# Mutating a two-helix minibinder against a 2'-5' RNA ligase

The starting design is a 71-residue minibinder that lays two helices across strands and neighboring loops of the 2'-5' RNA ligase from Knoellia locipacati. All structures and binding effects here are estimates from structure prediction, and none has been measured.

Target sequence: MKNHWAREEPWPPGRRLWALYVTCGSTPPLVAHATAFQESLSGMRGLDLVEPRWLHMTVLGVAFVDEVDQRGMTRLLDRASTLVAAVPPIDMVAAAPRARTDAVWMSVSTTPSIGPLREDLAETVRTCLGREPHALPLPRTGFQPHISIAYANADPPRAQEVDERLGAVDLPPTPFRASHLSLLRLRREDARWSWDGEERIPFGGSAMP

Starting binder: SDDDDQERIFYRVLRDAYEEARAAYLQYQYFKKKDGGKDSEEVEEALEEYEFLLSQAKEIEDYLQKRKERR

The predicted pose of the binder on its target:
């Protein structure tokens, strides 16, 4: 595998990024699924395990906090909230995790597809902020919904060794429901993706005829 | 029942997963035709995307098949 933290230059200390995610740390079936596979990686060198509270599915980068003003972000949040409220809660299935180039991640299949919502949110960033969404690191194949359970660091393991350990865990694909999107103040420090702010943006509920 | 509701979710997710894999296969064919059948970096990437999306769909399908066999 390759070092995940070397894919881009380090952010200056304290720099934060606005980003749109599905936060997964409060989803017990998914946390249990991720934790069981992480246990199979116990004692393996060269992996930074993702703590349950930081489990996430990336949807769209927005902008560094220092690049945009409060008025633009207020407009973005208002427009995104209206857009997301028109979408029902998204049913998702997390697959068994596998080693990738720089991470161990679970592929996520969604219904409805999250792709159209992501494109509508990207247009909302353009109209509200007058800029392209910030490019977060993507899979080589482009945007692929996924949840990382570990990141490879400077002394990365072999993908085959990781997959052999993961293969010892016999768990079915895990369904879960996303009831909200989250606008995060994303932090990239200490070999960790984390956040120091979360604004939840609910999907449309059962009150939608 | 909860099992029936989950099964319906899996079948909808499976349908969408195969539709995505099909779209990726058509993109691979487009790049391959454009490059005269040569293995360019674009053709390789498109093939990898197709194979990945197909493997996701097959994982869900295999689970549903095992569940059906268990009865």
């Amino acid at each position: 595998m390759k070092n995940h933290w070397a894919r881009e230059e380090p952010w200056p200390p304290g720099r934060r990024l606005w980003a749109l995610y599905v936060t997964c740390g409060s989803t017990p079936p998914l946390v249990a699924h991720a934790t069981a596979f992480q246990e199979s990686l116990s004692g393996m060198r060269g992996l930074d395990l993702v703590e349950p509270r930081w489990l996430h599915m990336t949807v769209l980068g927005v902008a560094f906090v220092d690049e945009v003003d409060q008025r633009g972000m207020t407009r973005l949040l208002d427009r995104a909230s209206t857009l997301v409220a028109a979408v029902p809660p998204i049913d998702m299935v997390a697959a068994a995790p596998r080693a990738r180039t720089d991470a161990v991640w679970m592929s996520v299949s969604t219904t409805p597809s999250i792709g159209p919502l992501r494109e509508d949110l990207a247009e909302t960033v353009r109209t509200c902020l007058g800029r392209e969404p910030h490019a977060l690191p993507l899979p080589r194949t482009g945007f692929q919904p996924h949840i990382s359970i570990a990141y490879a660091n400077a002394d990365p393991p072999r993908a085959q060794e990781v997959d052999e350990r993961l293969g010892a865990v016999d768990l079915p694909p895990t369904p879960f429901r996303a009831s909200h999107l989250s606008l995060l103040r994303l932090r990239r420090e200490d070999a960790r993706w984390s956040w120091d702010g979360e604004e939840r943006i609910p999907f449309g509920g059962s009150a939608m005829p | 029942s909860d099992d029936d509701d989950q099964e319906r979710i899996f079948y909808r997710v499976l349908r969408d997963a195969y539709e995505e894999a099909r779209a990726a296969y058509l993109q691979y064919q487009y790049f391959k035709k454009k490059d005269g059948g040569k293995d360019s970096e674009e053709v390789e990437e498109a093939l990898e995307e197709y194979e990945f999306l197909l493997s996701q769909a097959k994982e869900i399908e295999d689970y549903l098949q095992k569940r059906k066999e268990r009865r």

On the binder's first helix, F10 and V13 rest against target V93, and D16 hydrogen-bonds to target T111. On the second, E48 and E59 form salt bridges with target R140 and R98, while F52, Q56 and Y63 lie against target W105, S107 and P172 respectively.

Each trial mutates the baseline, meaning the best design so far, and is compared with it.

## Trial 1: Q to N at position 6

What does Q to N at position 6, early in the first helix, do? Predicted binding stays about the same. Both amides lie against target P175, so this contact seems to tolerate a shorter side chain. The baseline keeps Q6.

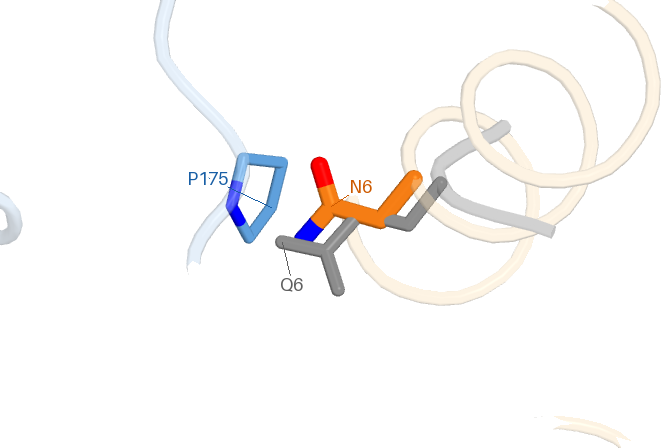
Q to N at position 6 beside target P175, with the old side chain gray, the new one orange and target residues blue. These views use one predicted model apiece and draw its polar contacts as dashes; the description keeps to bonds found in a majority of the models.

## Trial 2: V to N at position 13

How does the first helix take V to N at position 13? The mutation is predicted to impair binding. V13 sits against target V93, S109 and T111, whereas the variant cannot be placed reliably. An amide may need well-aligned hydrogen-bond partners to replace valine's nonpolar contact, and may lack them in this design. V13 stays.

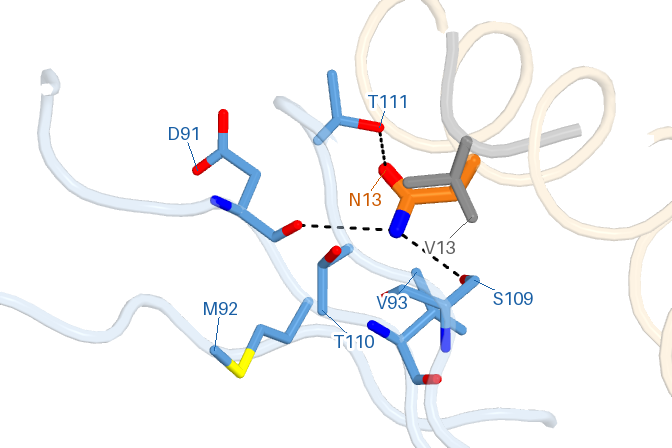
V to N at position 13, with target D91, V93, S109, T110 and T111.

## Trial 3: D to Q at position 16, Y to E at position 63

What follows from D to Q at position 16 with Y to E at position 63, one on each helix? Together they are predicted to improve binding. Q16 leans on target T111, where D16 made a hydrogen bond. E63 touches target P172 and P173 as the tyrosine did, and binder E59 now reaches P173. These modest differences neither explain the gain nor show which mutation supplies it. Both enter the baseline.

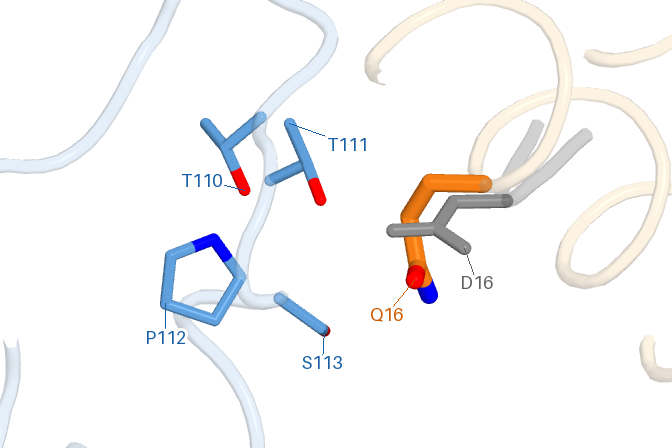
D to Q at position 16, with target T110, T111, P112 and S113.

## Trial 4: R to H at position 12, I to T at position 60

How does R to H at position 12 combine with I to T at position 60? The pair is predicted to impair binding severely, leaving the binder's placement uncertain. In the baseline, R12 on the first helix forms a salt bridge with target D91, despite the nearby positive R177, and I60 on the second touches target V93. Histidine is shorter and mostly neutral, and threonine offers less nonpolar surface, so either could be responsible. Neither is kept.

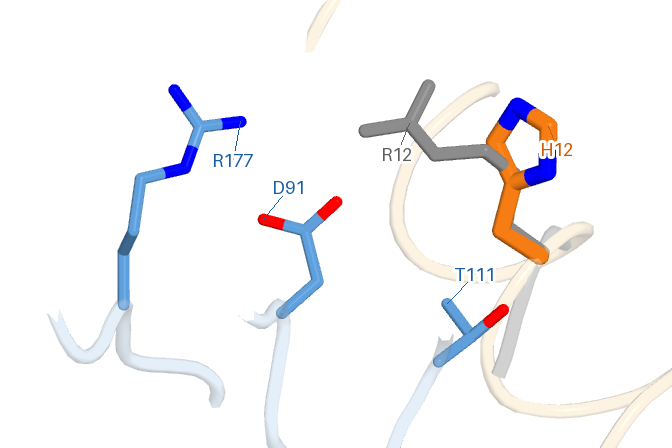
R to H at position 12, laid onto the earlier design's pose, with target D91, T111 and R177.

## Trial 5: Q to F at position 56

What happens with Q to F at position 56, on the second helix? Little change in binding is predicted. Glutamine's hydrogen bond to target S107 gives way to a ring lying over target V93, A95 and S109. The binder also moves: E49 gains a salt bridge to target R100, but E48 loses its bridge to R140, and F10 and V13 lose touch with target P173 and T111 respectively. Gains and losses may cancel, and the baseline is unchanged.

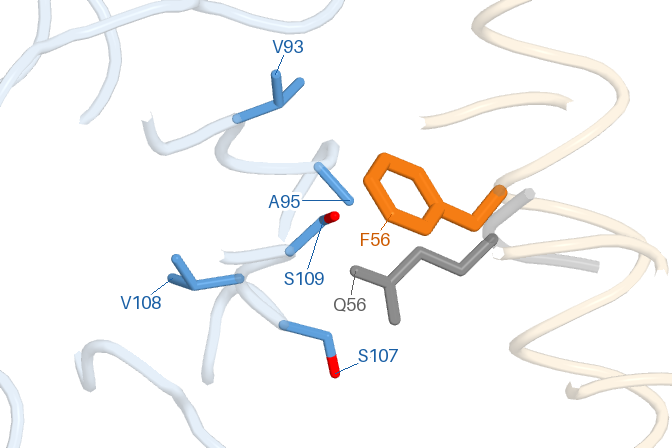
Q to F at position 56, with target V93, A95, S107, V108 and S109.

## Trial 6: A to L at position 17

What comes of A to L at position 17, on the first helix? This is predicted to improve binding. Alanine only grazes target S109, while leucine rests firmly against it. Next door, binder Q16 gains hydrogen bonds to the backbone of target T110 and S113, although some contacts with target V93 and P173 lapse. The larger nonpolar side chain probably fills a gap and helps seat the helix. L17 is carried forward.

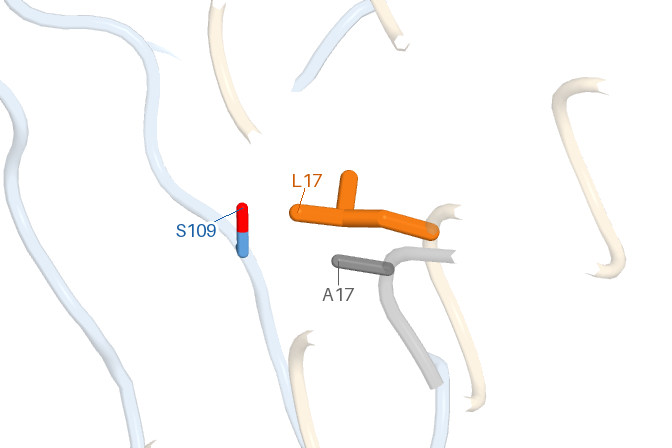
A to L at position 17, with target S109.

## Trial 7: E to A at position 45, E to K at position 59

How does the second helix respond to E to A at position 45 with E to K at position 59? A large loss of binding is predicted. A45 gives up the glutamate's contact with target T141. K59 forfeits the salt bridge to target R98 and merely brushes P173. The binder moves, and its Q16 loses its backbone hydrogen bonds. Reversing a charge near an arginine is a plausible cause, though the two mutations cannot be separated. Both are dropped.

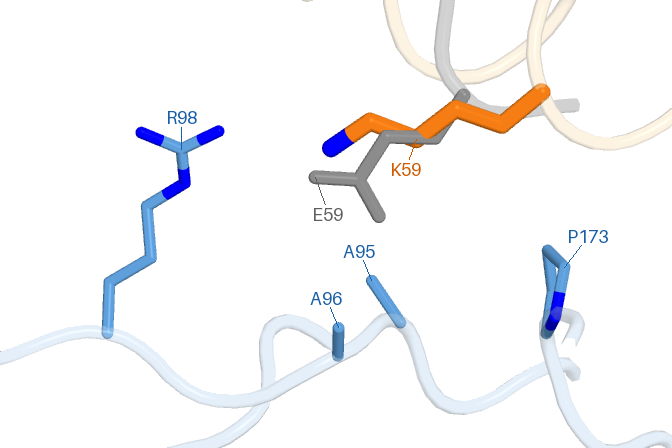
E to K at position 59, with target A95, A96, R98 and P173.

## Trial 8: Q to H at position 16, F to Q at position 52

What is the effect of Q to H at position 16 with F to Q at position 52? They are predicted to impair binding. On the first helix, H16 bonds to target T111 in place of the backbone of T110 and S113. On the second, F52 covered target W105, S107 and Q144, but Q52 makes only glancing contact with R100 and Q144. Binder E59 also loses its bridge to R98. Both the lost aromatic surface and the lost bonds may matter, and the baseline stands.

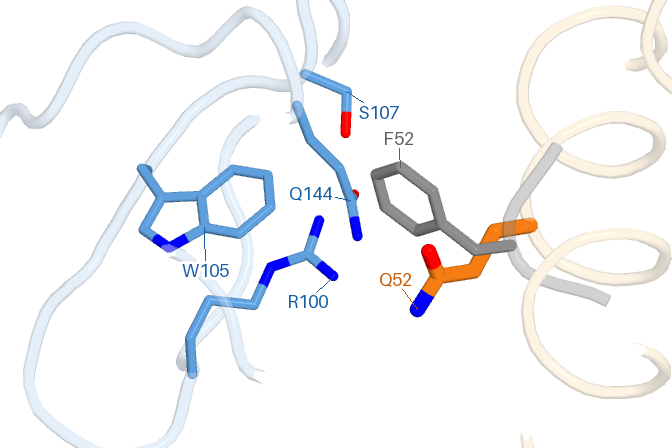
F to Q at position 52, with target R100, W105, S107 and Q144.

## Trial 9: L to H at position 17

What about L to H at position 17? Predicted binding is impaired. Histidine keeps the contact with target S109 and adds a hydrogen bond to it, while binder Q16 loses its bond to the S113 backbone. Since leucine outperforms both alanine and histidine, the position seems to favor nonpolar bulk over an extra polar bond. L17 remains.

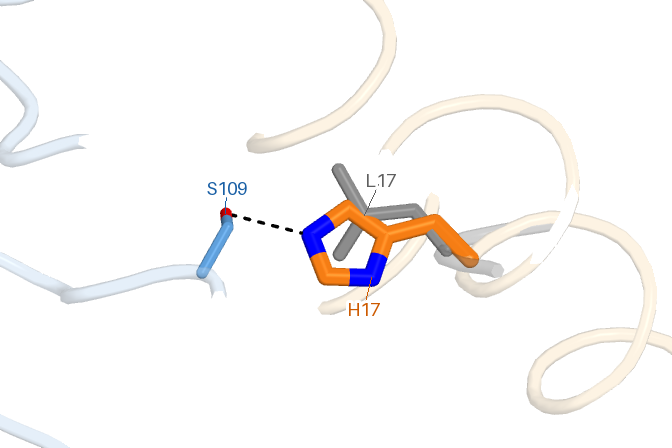
L to H at position 17, with target S109.

## Trial 10: E to F at position 48, E to W at position 59

How do E to F at position 48 and E to W at position 59 fare? They are predicted to impair binding greatly, and no dependable bound arrangement emerges. These second-helix glutamates pair with target R140 and R98 respectively. Aromatic rings cannot replace those salt bridges and may crowd the loops. The baseline retains both glutamates.

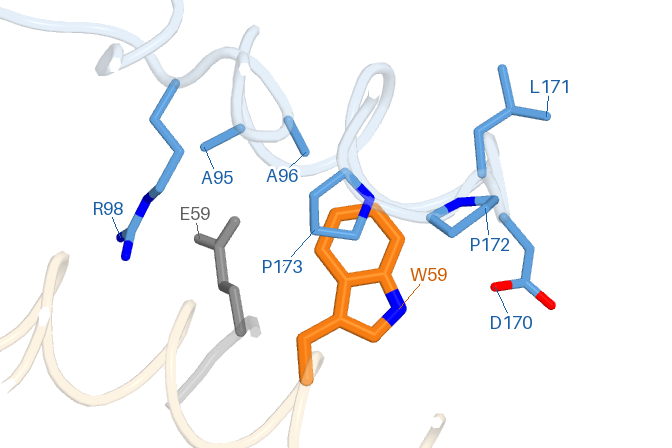
E to W at position 59, with target A95, A96, R98, P172 and P173.

## Trial 11: E to R at position 48

What does E to R at position 48 do by itself? It is predicted to impair binding. The salt bridge with target R140 becomes a meeting of positive charges, and binder F52 and Q56 lose contact with target W105 and S107 respectively. Like the previous trial, this fits a preference for an acid at 48. The mutation is discarded.

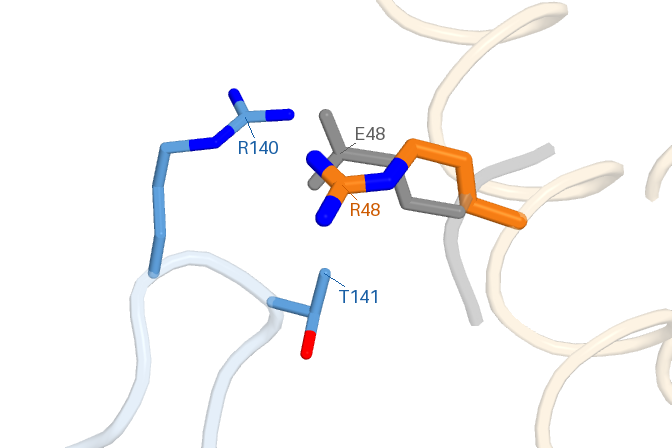
E to R at position 48, with target R140 and T141.

## Trial 12: Q to F at position 56

What does Q to F at position 56 do in the present baseline? It is predicted to improve binding greatly. Where glutamine touched only target S107, the ring spreads across V93, A95, S107, V108 and S109. Binder E41 and E45 gain a salt bridge and a backbone hydrogen bond, respectively, with target R140, though Q16 lets go of S113.

The only sequence difference from trial 5 is L17. That leucine may position the helices so that the ring can cover this largely nonpolar patch at less cost elsewhere. F56 joins the baseline.

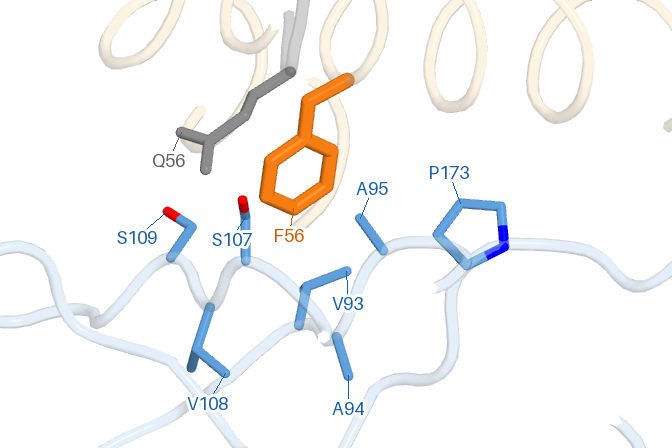
Q to F at position 56, with target V93, A95, S107, V108, S109 and P173.

## Trial 13: V to N at position 13

And V to N at position 13 in this background? Binding is predicted to be essentially unchanged. N13 keeps valine's contacts with target V93 and S109, and hydrogen-bonds to S109, T111 and the backbone of D91 and T110. Meanwhile, binder E41 and E45 lose their newly gained bonds to R140. The mutations adopted since trial 2 may let the amide find partners that just repay its burial. V13 is retained.

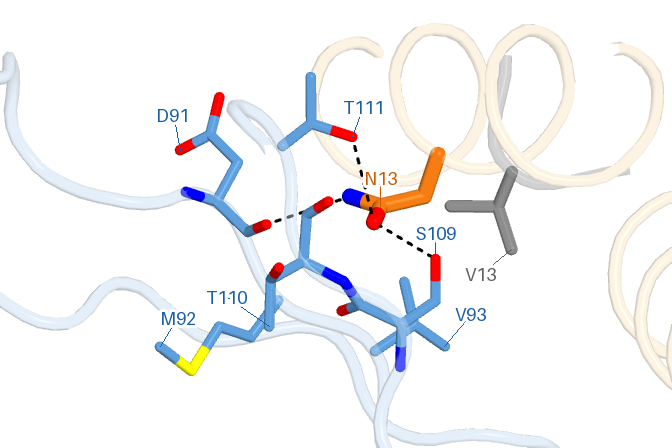
V to N at position 13, with target D91, V93, S109, T110 and T111.

## Trial 14: E to R at position 49, K to H at position 66

What results from E to R at position 49 with K to H at position 66, both on the second helix? The prediction shows no real change in binding. R49 lies against target Q144 as the glutamate did. H66 loses lysine's salt bridge to target D170, while binder E48 gains one to R100. These bridges may offset each other, or count for little. Neither mutation is adopted.

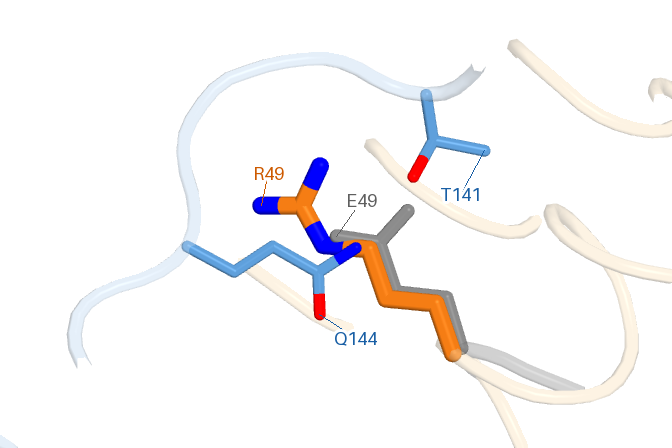
E to R at position 49, with target T141 and Q144.

## Trial 15: Q to Y at position 6, E to V at position 59

How does the binder take Q to Y at position 6 with E to V at position 59? Predicted binding falls sharply, and its position on the target becomes unclear. In the baseline, Q6 touches target P175, while E59 lies along A95, A96 and P173 and hydrogen-bonds to the A96 backbone. Valine's side chain cannot make that bond, and tyrosine may be too bulky at 6. Both are set aside.

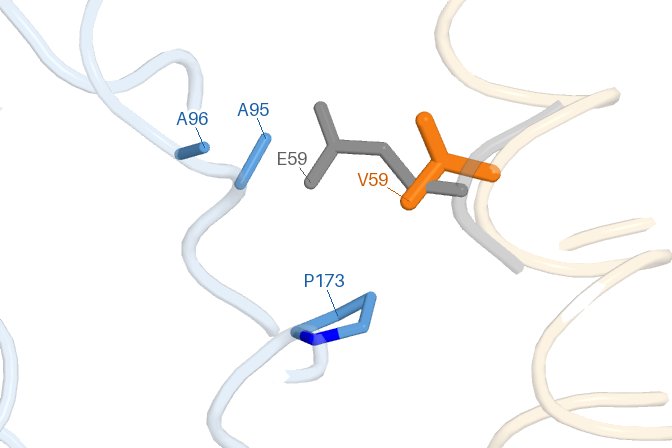
E to V at position 59, with target A95, A96 and P173.

## Trial 16: E to R at position 41, E to M at position 63

What do E to R at position 41 and E to M at position 63, at opposite ends of the second helix, do? The combination is predicted to impair binding heavily. R41 trades a salt bridge with target R140 for a place near the positive R140 and K2. M63 keeps the contact with target P172 and adds P173. Repulsion is the likelier cause, echoing trial 11, though neither mutation is tested alone. The baseline holds.

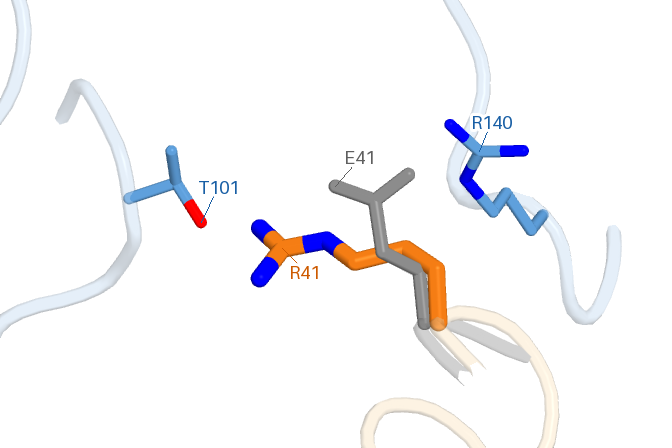
E to R at position 41, with target T101 and R140.

## What this target wants from a binder

The best design comes from trial 12 and carries Q16, L17, F56 and E63. It is predicted to bind far better than the start, with a confidently modelled interface.

Final binder: SDDDDQERIFYRVLRQLYEEARAAYLQYQYFKKKDGGKDSEEVEEALEEYEFLLSFAKEIEDELQKRKERR

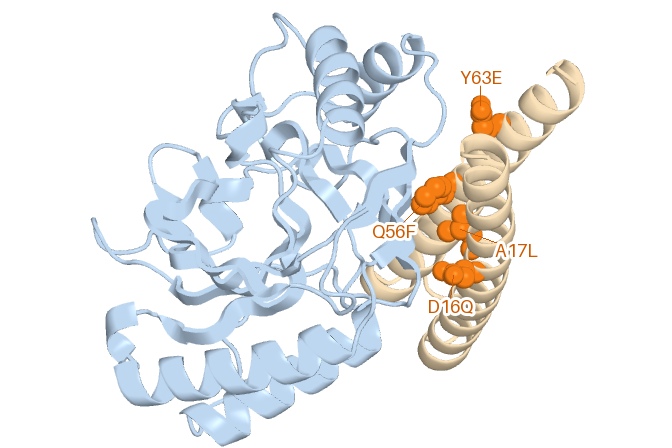
The final complex, with the target pale blue, the binder pale orange and side chains that differ from the start as orange spheres.

The predictions favor nonpolar cover over the target strands around V93, A95 and S109. An aromatic ring at binder position 56 gives the largest gain, provided leucine is present at 17. F10 and V13 share this surface, with asparagine tolerated at 13 only in the later background. Nearby, Q16 hydrogen-bonds to target T110 and T111, and F52 lies against target R98 and R100, though neither position is tested alone.

Around this center, the predictions favor acids at binder positions 41, 45 and 48, toward target R140, and glutamate at 59, near the A96 backbone and R98. Every replacement of E59 accompanies a large predicted loss, always alongside a second mutation. Positions 49 and 66 appear more forgiving.

The predictions argue against positive charge facing R140, histidine in place of L17, and changing R12 and I60 together to smaller side chains. They also show that a mutation's value depends on the rest of the binder, so one that is neutral in one design can be worth trying in another.